# Designing a minibinder against a DUF3788 domain-containing protein

A tryptophan sits on a strand of this DUF3788 domain-containing protein from Bacillota, at a site it shares with tyrosines and several arginines and lysines. A 70-residue minibinder meets this surface with its first and third helices. Nothing here is measured: structures and binding outcomes alike are computational predictions.

Target sequence: MMEEANRLTDKMCKPTEQQIQEFIGPAGVQRLEKFEVSLDQHYDLKRELRFPFGRQDGWGYRYAHKKSLLCYVFFEEGGIACTLSINDKGAPKVEAMLDQLQPHIQALWRNRYPCGKQGGWLHPKIKTDEDLNDIIALLAIKVSPKKS

Starting binder: SDLLAVVRPGMTDREKVLRMMNELYRRFQAAKATGATEGEDALLAKMSEPELMNYAEDAVKRVMDELEAQ

Modelled complex:
Amino acid sequence: MMEEANRLTDKMCKPTEQQIQEFIGPAGVQRLEKFEVSLDQHYDLKRELRFPFGRQDGWGYRYAHKKSLLCYVFFEEGGIACTLSINDKGAPKVEAMLDQLQPHIQALWRNRYPCGKQGGWLHPKIKTDEDLNDIIALLAIKVSPKKS
Amino acid sequence: SDLLAVVRPGMTDREKVLRMMNELYRRFQAAKATGATEGEDALLAKMSEPELMNYAEDAVKRVMDELEAQ
């Protein structure tokens, strides 16, 4: 990992919303708010504060559409990062649109840790609106957006 | 299941978690394909994928807590 940022890694110290906001900073708060607005427009969004994967990932929000996992957002000093999986059914769909994603997101896909035989886990940072858009596109492959 | 079998010293926590998640996912796929009727595989065969992901998160967290306590 080229960009290792500090995370909230003490599972015995559950952060409050204020502590999260202070840790991720104003830019992190803005990105998180934009991300949640975008998700809420497409999904019946459920958010839970969790410590899902151990001390290197730390505390984060687990986002689900009803009971279907969308992604995790982990709190970093000054920002946020996303962790999401694409299964074998989704992998060909990612391949079909891969050239529409930013080069660094394409690299994450190519270097993905396996999820099934063809799928994988991606760990993108959310630094720009373009990052957010690429992540939303990937989530739409993972879990179909709700229809009107 | 014995998820410790896919974990090695020197792996990061993320690597350990994702290897164990993938092992459970692989077992889930195999259990569904074979129609497993015994043990944990029978439970896996009856799960939906969202149920599997929730099961896996809990199981992997338990193993990681044990490793951290060592």
């Amino acid at each position: 990992m080229m960009e290792e940022a500090n995370r909230l890694t003490d599972k015995m110290c559950k952060p409050t919303e204020q502590q999260i906001q202070e840790f991720i900073g104003p830019a992190g708060v803005q990105r998180l708010e934009k991300f949640e607005v975008s998700l809420d427009q497409h999904y019946d969004l459920k958010r839970e504060l969790r410590f899902p994967f151990g001390r290197q990932d730390g505390w984060g929000y687990r986002y689900a559409h009803k009971k279907s996992l969308l992604c995790y957002v982990f709190f970093e000093e000054g920002g946020i990062a996303c962790t999401l999986s694409i299964n074998d059914k989704g992998a060909p769909k990612v391949e079909a649109m891969l050239d529409q994603l930013q080069p660094h997101i394409q690299a994450l896909w190519r270097n993905r840790y396996p999820c099934g035989k063809q799928g994988g886990w991606l760990h993108p940072k959310i630094k720009t609106d373009e990052d957010l858009n690429d992540i939303i596109a990937l989530l739409a492959i993972k879990v179909s957006p709700k229809k009107s | 299941s014995d998820l410790l079998a896919v974990v090695r010293p020197g792996m990061t926590d993320r690597e350990k978690v994702l290897r164990m998640m993938n092992e459970l996912y692989r077992r889930f796929q195999a259990a569904k394909a074979t129609g497993a009727t015994e043990g944990e595989d029978a439970l896996l065969a009856k799960m939906s994928e969202p149920e599997l992901m929730n099961y896996a998160e809990d199981a992997v967290k338990r193993v990681m807590d044990e490793l951290e306590a060592q």

Each trial mutates the reference, meaning the best binder so far, which is initially the starting sequence.

## 1. L18W + D65L

L18W + D65L is predicted to weaken binding greatly. In the reference, L18 on helix 1 rests against the target's Y113 and W121, while D65 on helix 3 forms a salt bridge with target K11. The variant has no reliable pose. Tryptophan may crowd the aromatic pair, and leucine cannot pair with a charge, but the two effects cannot be separated.

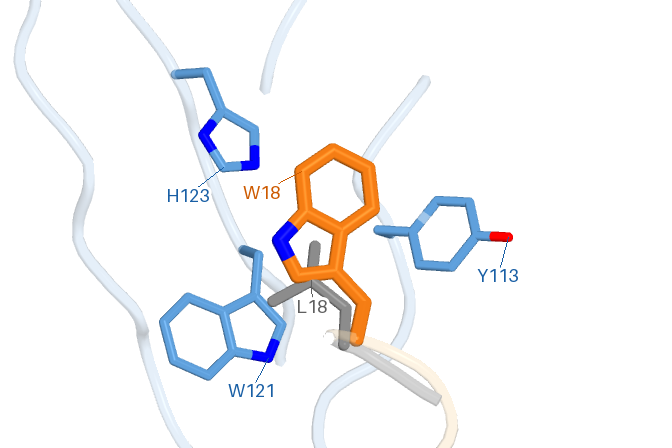
L18W beside target Y113, W121 and H123, with the old side chain gray, the new one orange and target residues blue. Only one of the repeated predictions is pictured each time, with dashes for its possible hydrogen bonds; some don't hold up in repeat predictions, and the text doesn't count them.

## 2. Y25S + D65E

For Y25S + D65E, the likely result is worse binding. Y25 on helix 1 lies against target C115 and G116, and serine offers much less surface. Glutamate keeps the charge with which D65 meets target K11, but lengthens its reach. The variant's placement is uncertain, and either change could be responsible.

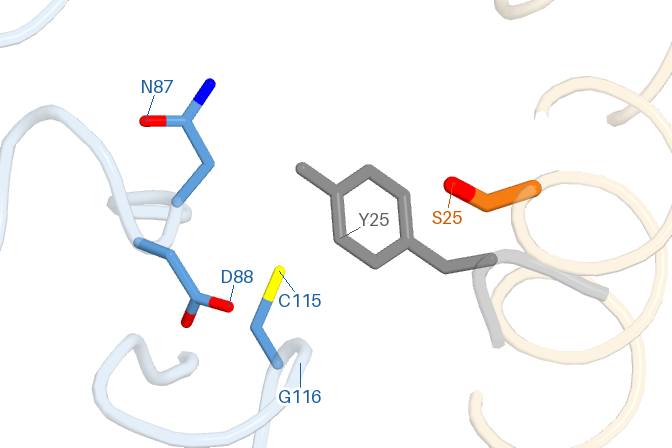
Y25S near target N87, D88, C115 and G116.

## 3. R14G + M21R

With R14G + M21R present, the binder's hold is expected to loosen sharply. On helix 1, R14 bridges to target D57 and leans on H123, despite the like charge of target R7 nearby; M21 contacts target W121. No dependable pose emerges. Glycine removes a side chain and can destabilize a helix, while arginine brings charge to a nonpolar contact.

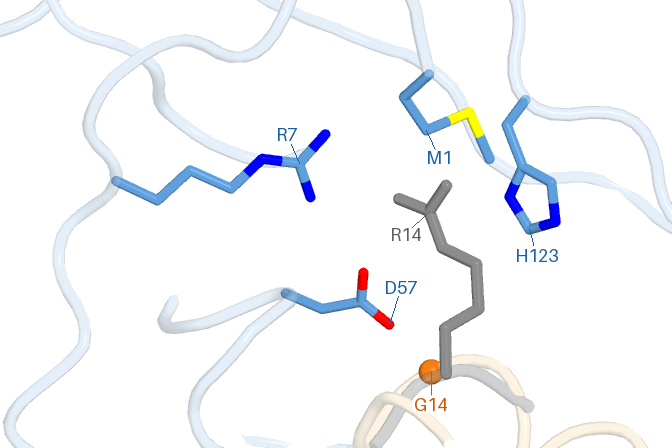
R14G, overlaid on the reference pose, with target R7, D57 and H123.

## 4. R14H

The R14H variant's affinity probably sinks far below the reference, and its position on the target is unresolved. Histidine is shorter than arginine and mostly neutral, so it is a poor partner for target D57. This single mutation suggests that the reach and charge of R14 matter, consistent with the glycine variant.

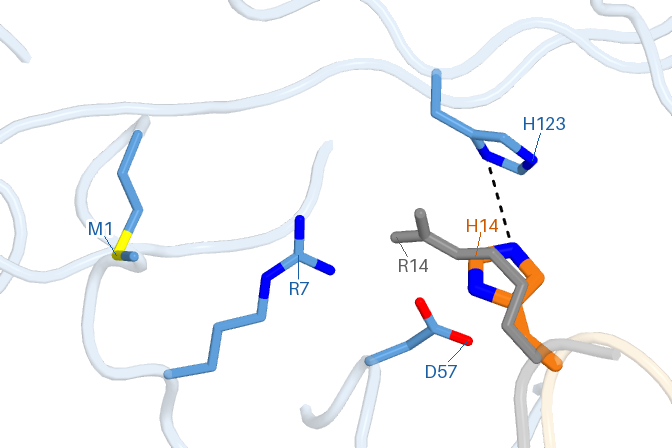
R14H among target R7, D57 and H123.

## 5. N22L + E57R

The N22L + E57R variant is modelled to bind far less strongly than the reference. N22 on helix 1 touches target P114 and hydrogen-bonds to the G116 backbone. E57 on helix 3 pairs with target R50 and R62 and hydrogen-bonds to Y72. The variant cannot be placed with confidence. Leucine has no polar side-chain group, and an arginine facing two others plausibly meets repulsion.

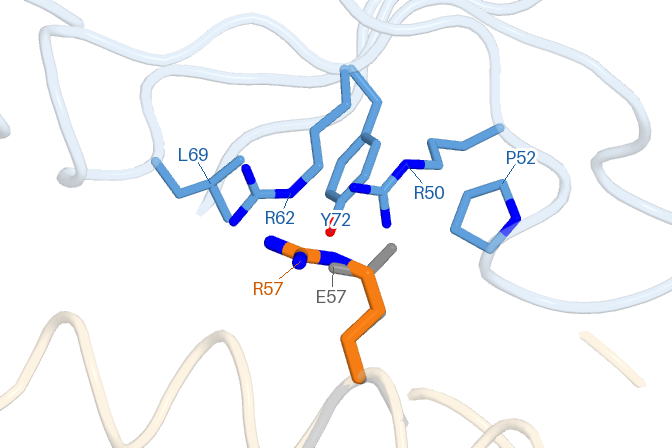
E57R, overlaid on the reference pose, with target R50, R62 and Y72.

## 6. P50L

Once P50L is introduced, the design becomes a much tighter binder in the prediction. P50, early in helix 3, touches target S68. Leucine instead packs against target R62, A64 and K67 and makes a backbone-to-backbone hydrogen bond with K67. The gain may come from its larger nonpolar surface and from the backbone NH that proline lacks.

The pose also shifts. Binder M21 gains contact with target F53, and Y25 leaves target G116. Binder N22 trades its P114 packing and G116 bond for hydrogen bonds to the target's P114 backbone and W121. P50L is carried into the new reference.

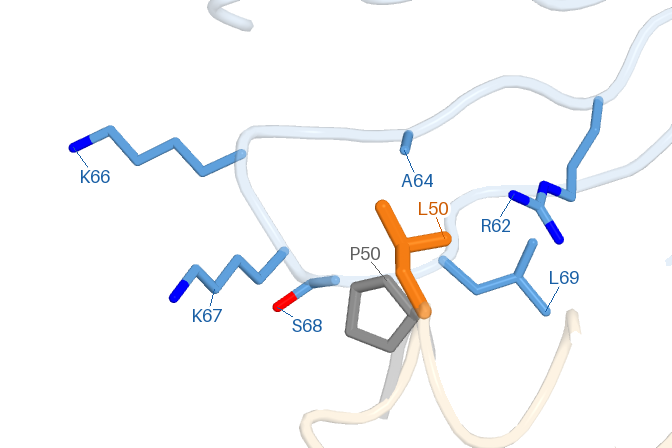
P50L, with the old binder overlaid on the new pose, near target R62, A64, K67 and S68.

## 7. E68R

E68R weakens predicted binding. E68, late in helix 3, pairs with target K11 in the starting design but with target R55 in the current reference. Arginine still touches R55, but replaces a salt bridge with neighbouring positive charges, which probably explains the loss.

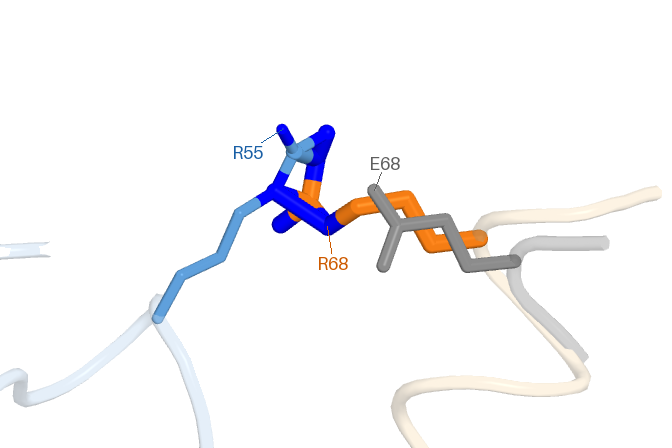
E68R beside target R55.

## 8. L18D + N54Y

Much worse binding is likely with L18D + N54Y. Aspartate puts a charge where L18 meets target Y113 and W121. On helix 3, a bulky tyrosine replaces N54, which hydrogen-bonds to target R62. Both are plausible liabilities, and with no trustworthy pose neither can be singled out.

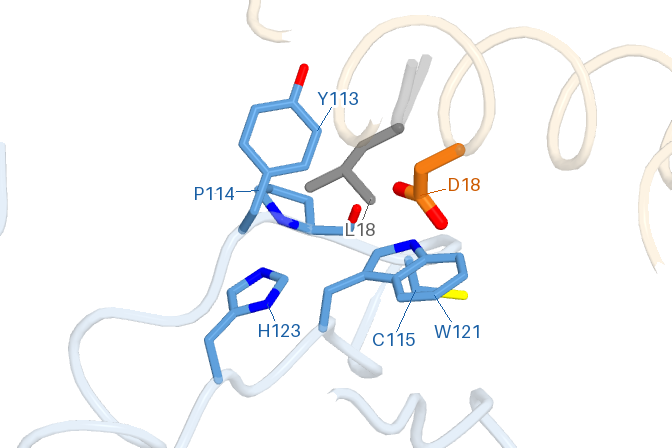
L18D, overlaid on the reference pose, with target Y113, P114 and W121.

## 9. L18I + E57K

Given L18I + E57K, the modelled hold on the target loosens greatly, and the docking is uncertain. Isoleucine keeps position 18 nonpolar for target Y113 and W121, though it branches closer to the backbone. Lysine reverses the charge of E57, which sits against target P52 and bonds with R50, R62 and Y72. Repulsion would fit both positive substitutions at 57, but neither is tested alone.

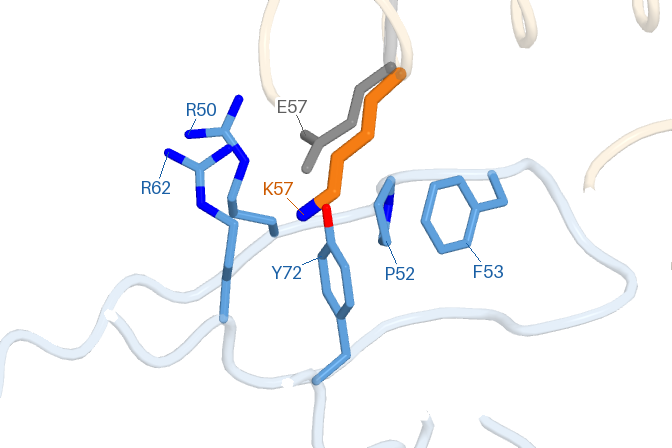
E57K, overlaid on the reference pose, with target R50, P52, R62 and Y72.

## 10. L50E + D65W

Affinity probably falls well below the reference with L50E + D65W. Glutamate puts a charge where L50 packs against target R62, A64 and K67, and tryptophan gives up the acid that pairs with target K11. No convincing pose remains. Despite its basic neighbours, position 50 may need nonpolar bulk, although the second mutation clouds that inference.

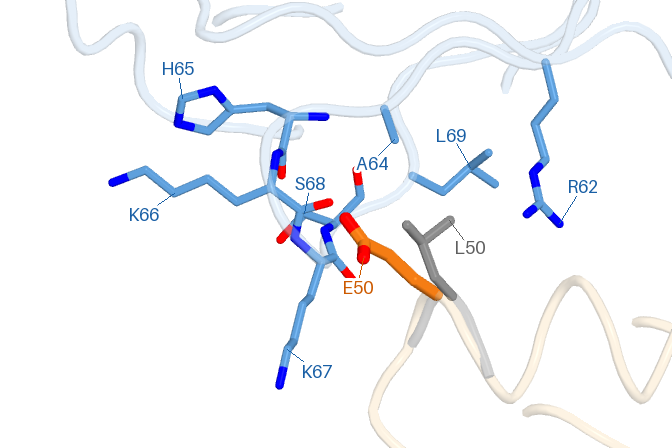
L50E, overlaid on the reference pose, with target R62, A64 and K67.

## 11. M53F + K61E

The M53F + K61E variant is computed to bind more strongly than the reference. Both positions lie on helix 3. Phenylalanine keeps methionine's contact with target L69, using a more rigid side chain. K61 hydrogen-bonds to the backbone of target F51, whereas E61 forms a salt bridge with target K11, joining binder D65 there.

Elsewhere, binder M21 loses contact with target W121, and binder E49 stops packing against target L69. Better charge matching or firmer packing could explain the net gain, so neither mutation takes sole credit. Both are carried forward.

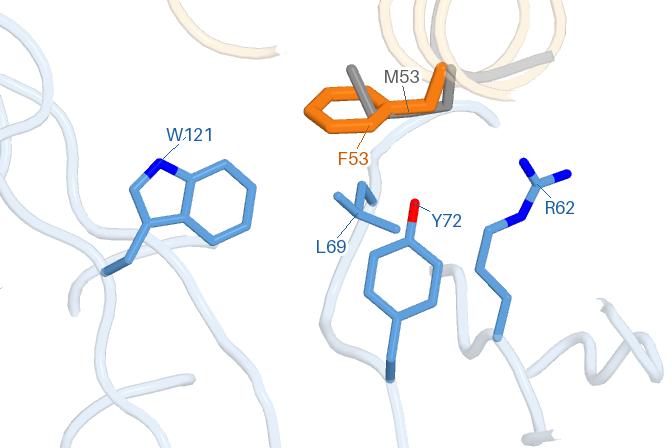
M53F near target R62, L69, Y72 and W121.

## 12. N22V + E68D

With N22V + E68D, the design is expected to become a far weaker binder. Valine cannot reproduce the hydrogen bonds from N22 to the target's P114 backbone and W121. Aspartate keeps the charge of E68 but may fall short of target R55. The pose is too uncertain to check either explanation.

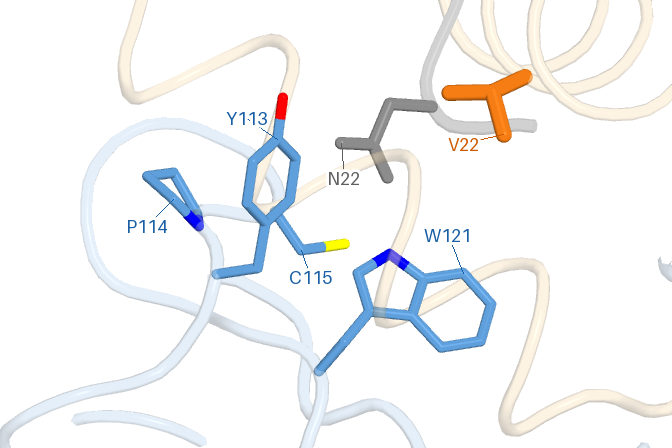
N22V, overlaid on the reference pose, with target Y113, P114 and W121.

## 13. N54D

N54D is predicted to weaken binding severely, leaving no well-defined pose. An acid might seem a natural replacement for the asparagine that hydrogen-bonds to target R62, so that contact does not explain the result. Nearby target E48 may disfavor another negative charge.

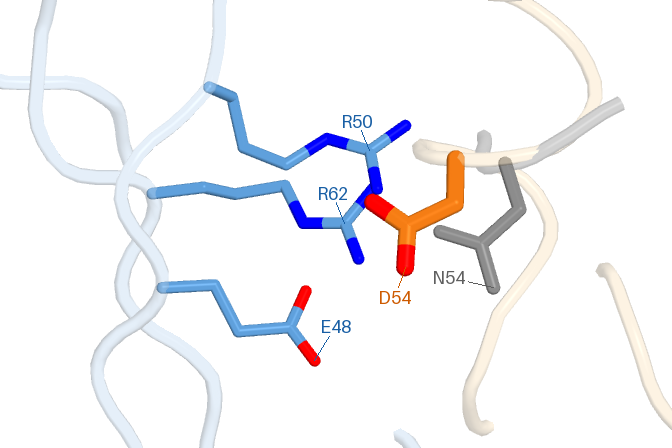
N54D, overlaid on the reference pose, with target E48, R50 and R62.

## 14. E15L

For E15L, the forecast is much worse binding. Glutamate and leucine both rest against target Y113 from helix 1, and the only contact lost is between binder R14 and target H123. That modest difference does not readily account for so large a drop.

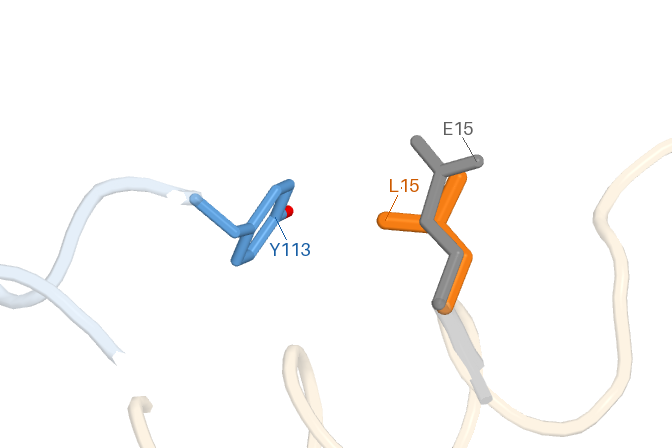
E15L beside target Y113.

## 15. N22K

With N22K in place, the binder's hold is expected to slacken greatly, and its placement becomes unreliable. Asparagine's compact amide can both donate and accept hydrogen bonds, suiting the target's P114 backbone and W121. Lysine is longer, charged and only a donor. A need for that amide would also fit the leucine and valine variants.

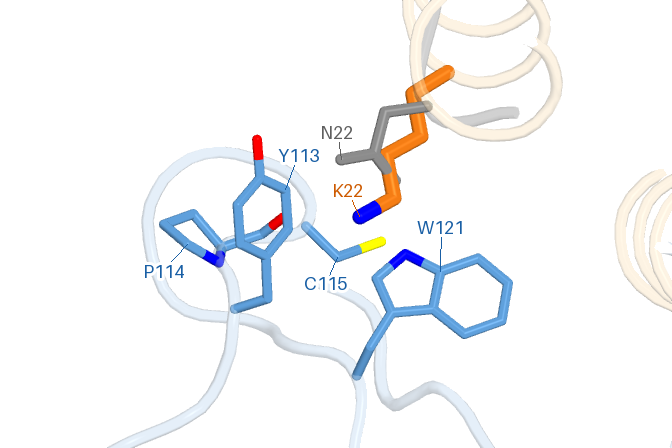
N22K, overlaid on the reference pose, with target Y113, P114 and W121.

## 16. V6L + N54D

The V6L + N54D variant's affinity probably lies far below the reference. Position 6, in a binder loop, makes no lasting target contact as valine or leucine. D54 loses asparagine's hydrogen bond to target R62 and finds no stable replacement. Since N54D alone also fares much worse, it is the likelier cause.

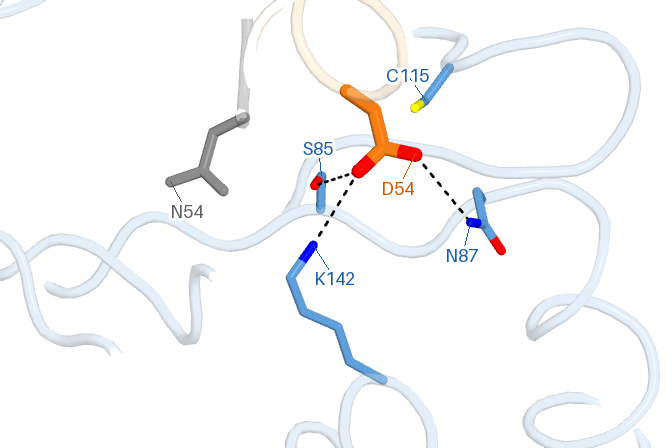
N54D, with the old binder overlaid on the new pose, near target S85, N87, C115 and K142.

## The final design and what the target wants

The best design is the trial 11 variant, carrying P50L + M53F + K61E. Its interface is confidently modelled, and it is predicted to bind far better than the starting design.

Final binder: SDLLAVVRPGMTDREKVLRMMNELYRRFQAAKATGATEGEDALLAKMSELELFNYAEDAVERVMDELEAQ

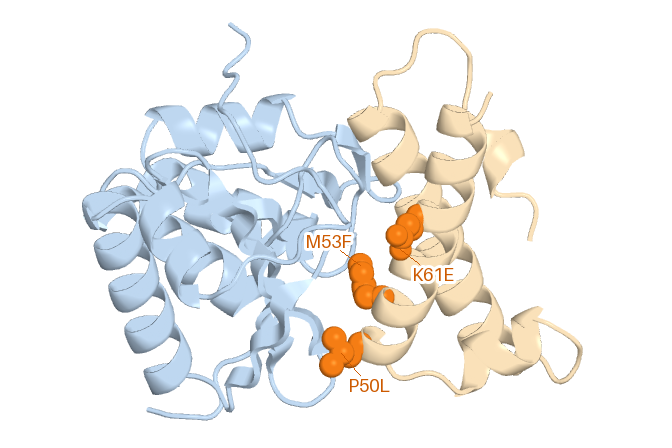
The final complex, with the target pale blue, the binder pale orange and side chains that differ from the start as orange spheres.

On helix 1, the predictions favor a long, positive R14 for target D57 and a compact amide at 22 for the target's P114 backbone and W121. They also favor keeping E15 beside target Y113, for reasons that remain unclear. L18 against target Y113 and W121, and M21 against target F53, supply nonpolar contact, though neither is tested alone.

On helix 3, the clearest predicted gain comes from leucine at 50, packed against target R62, A64 and K67. Position 54 favors neutral asparagine beside target R62. Binder F53 against target L69 and E61 facing target K11 are supported as a pair. Acids line the rest of the helix: E57 meets target R50 and R62, D65 meets K11, and E68 meets R55.

The predictions argue against a positive charge at 68 and, less directly, at 57. They also discourage histidine at 14, leucine at 15, lysine at 22 and aspartate at 54. Overall, they favor close nonpolar packing and acids matched to specific basic partners, with both hydrogen-bonding asparagines preserved.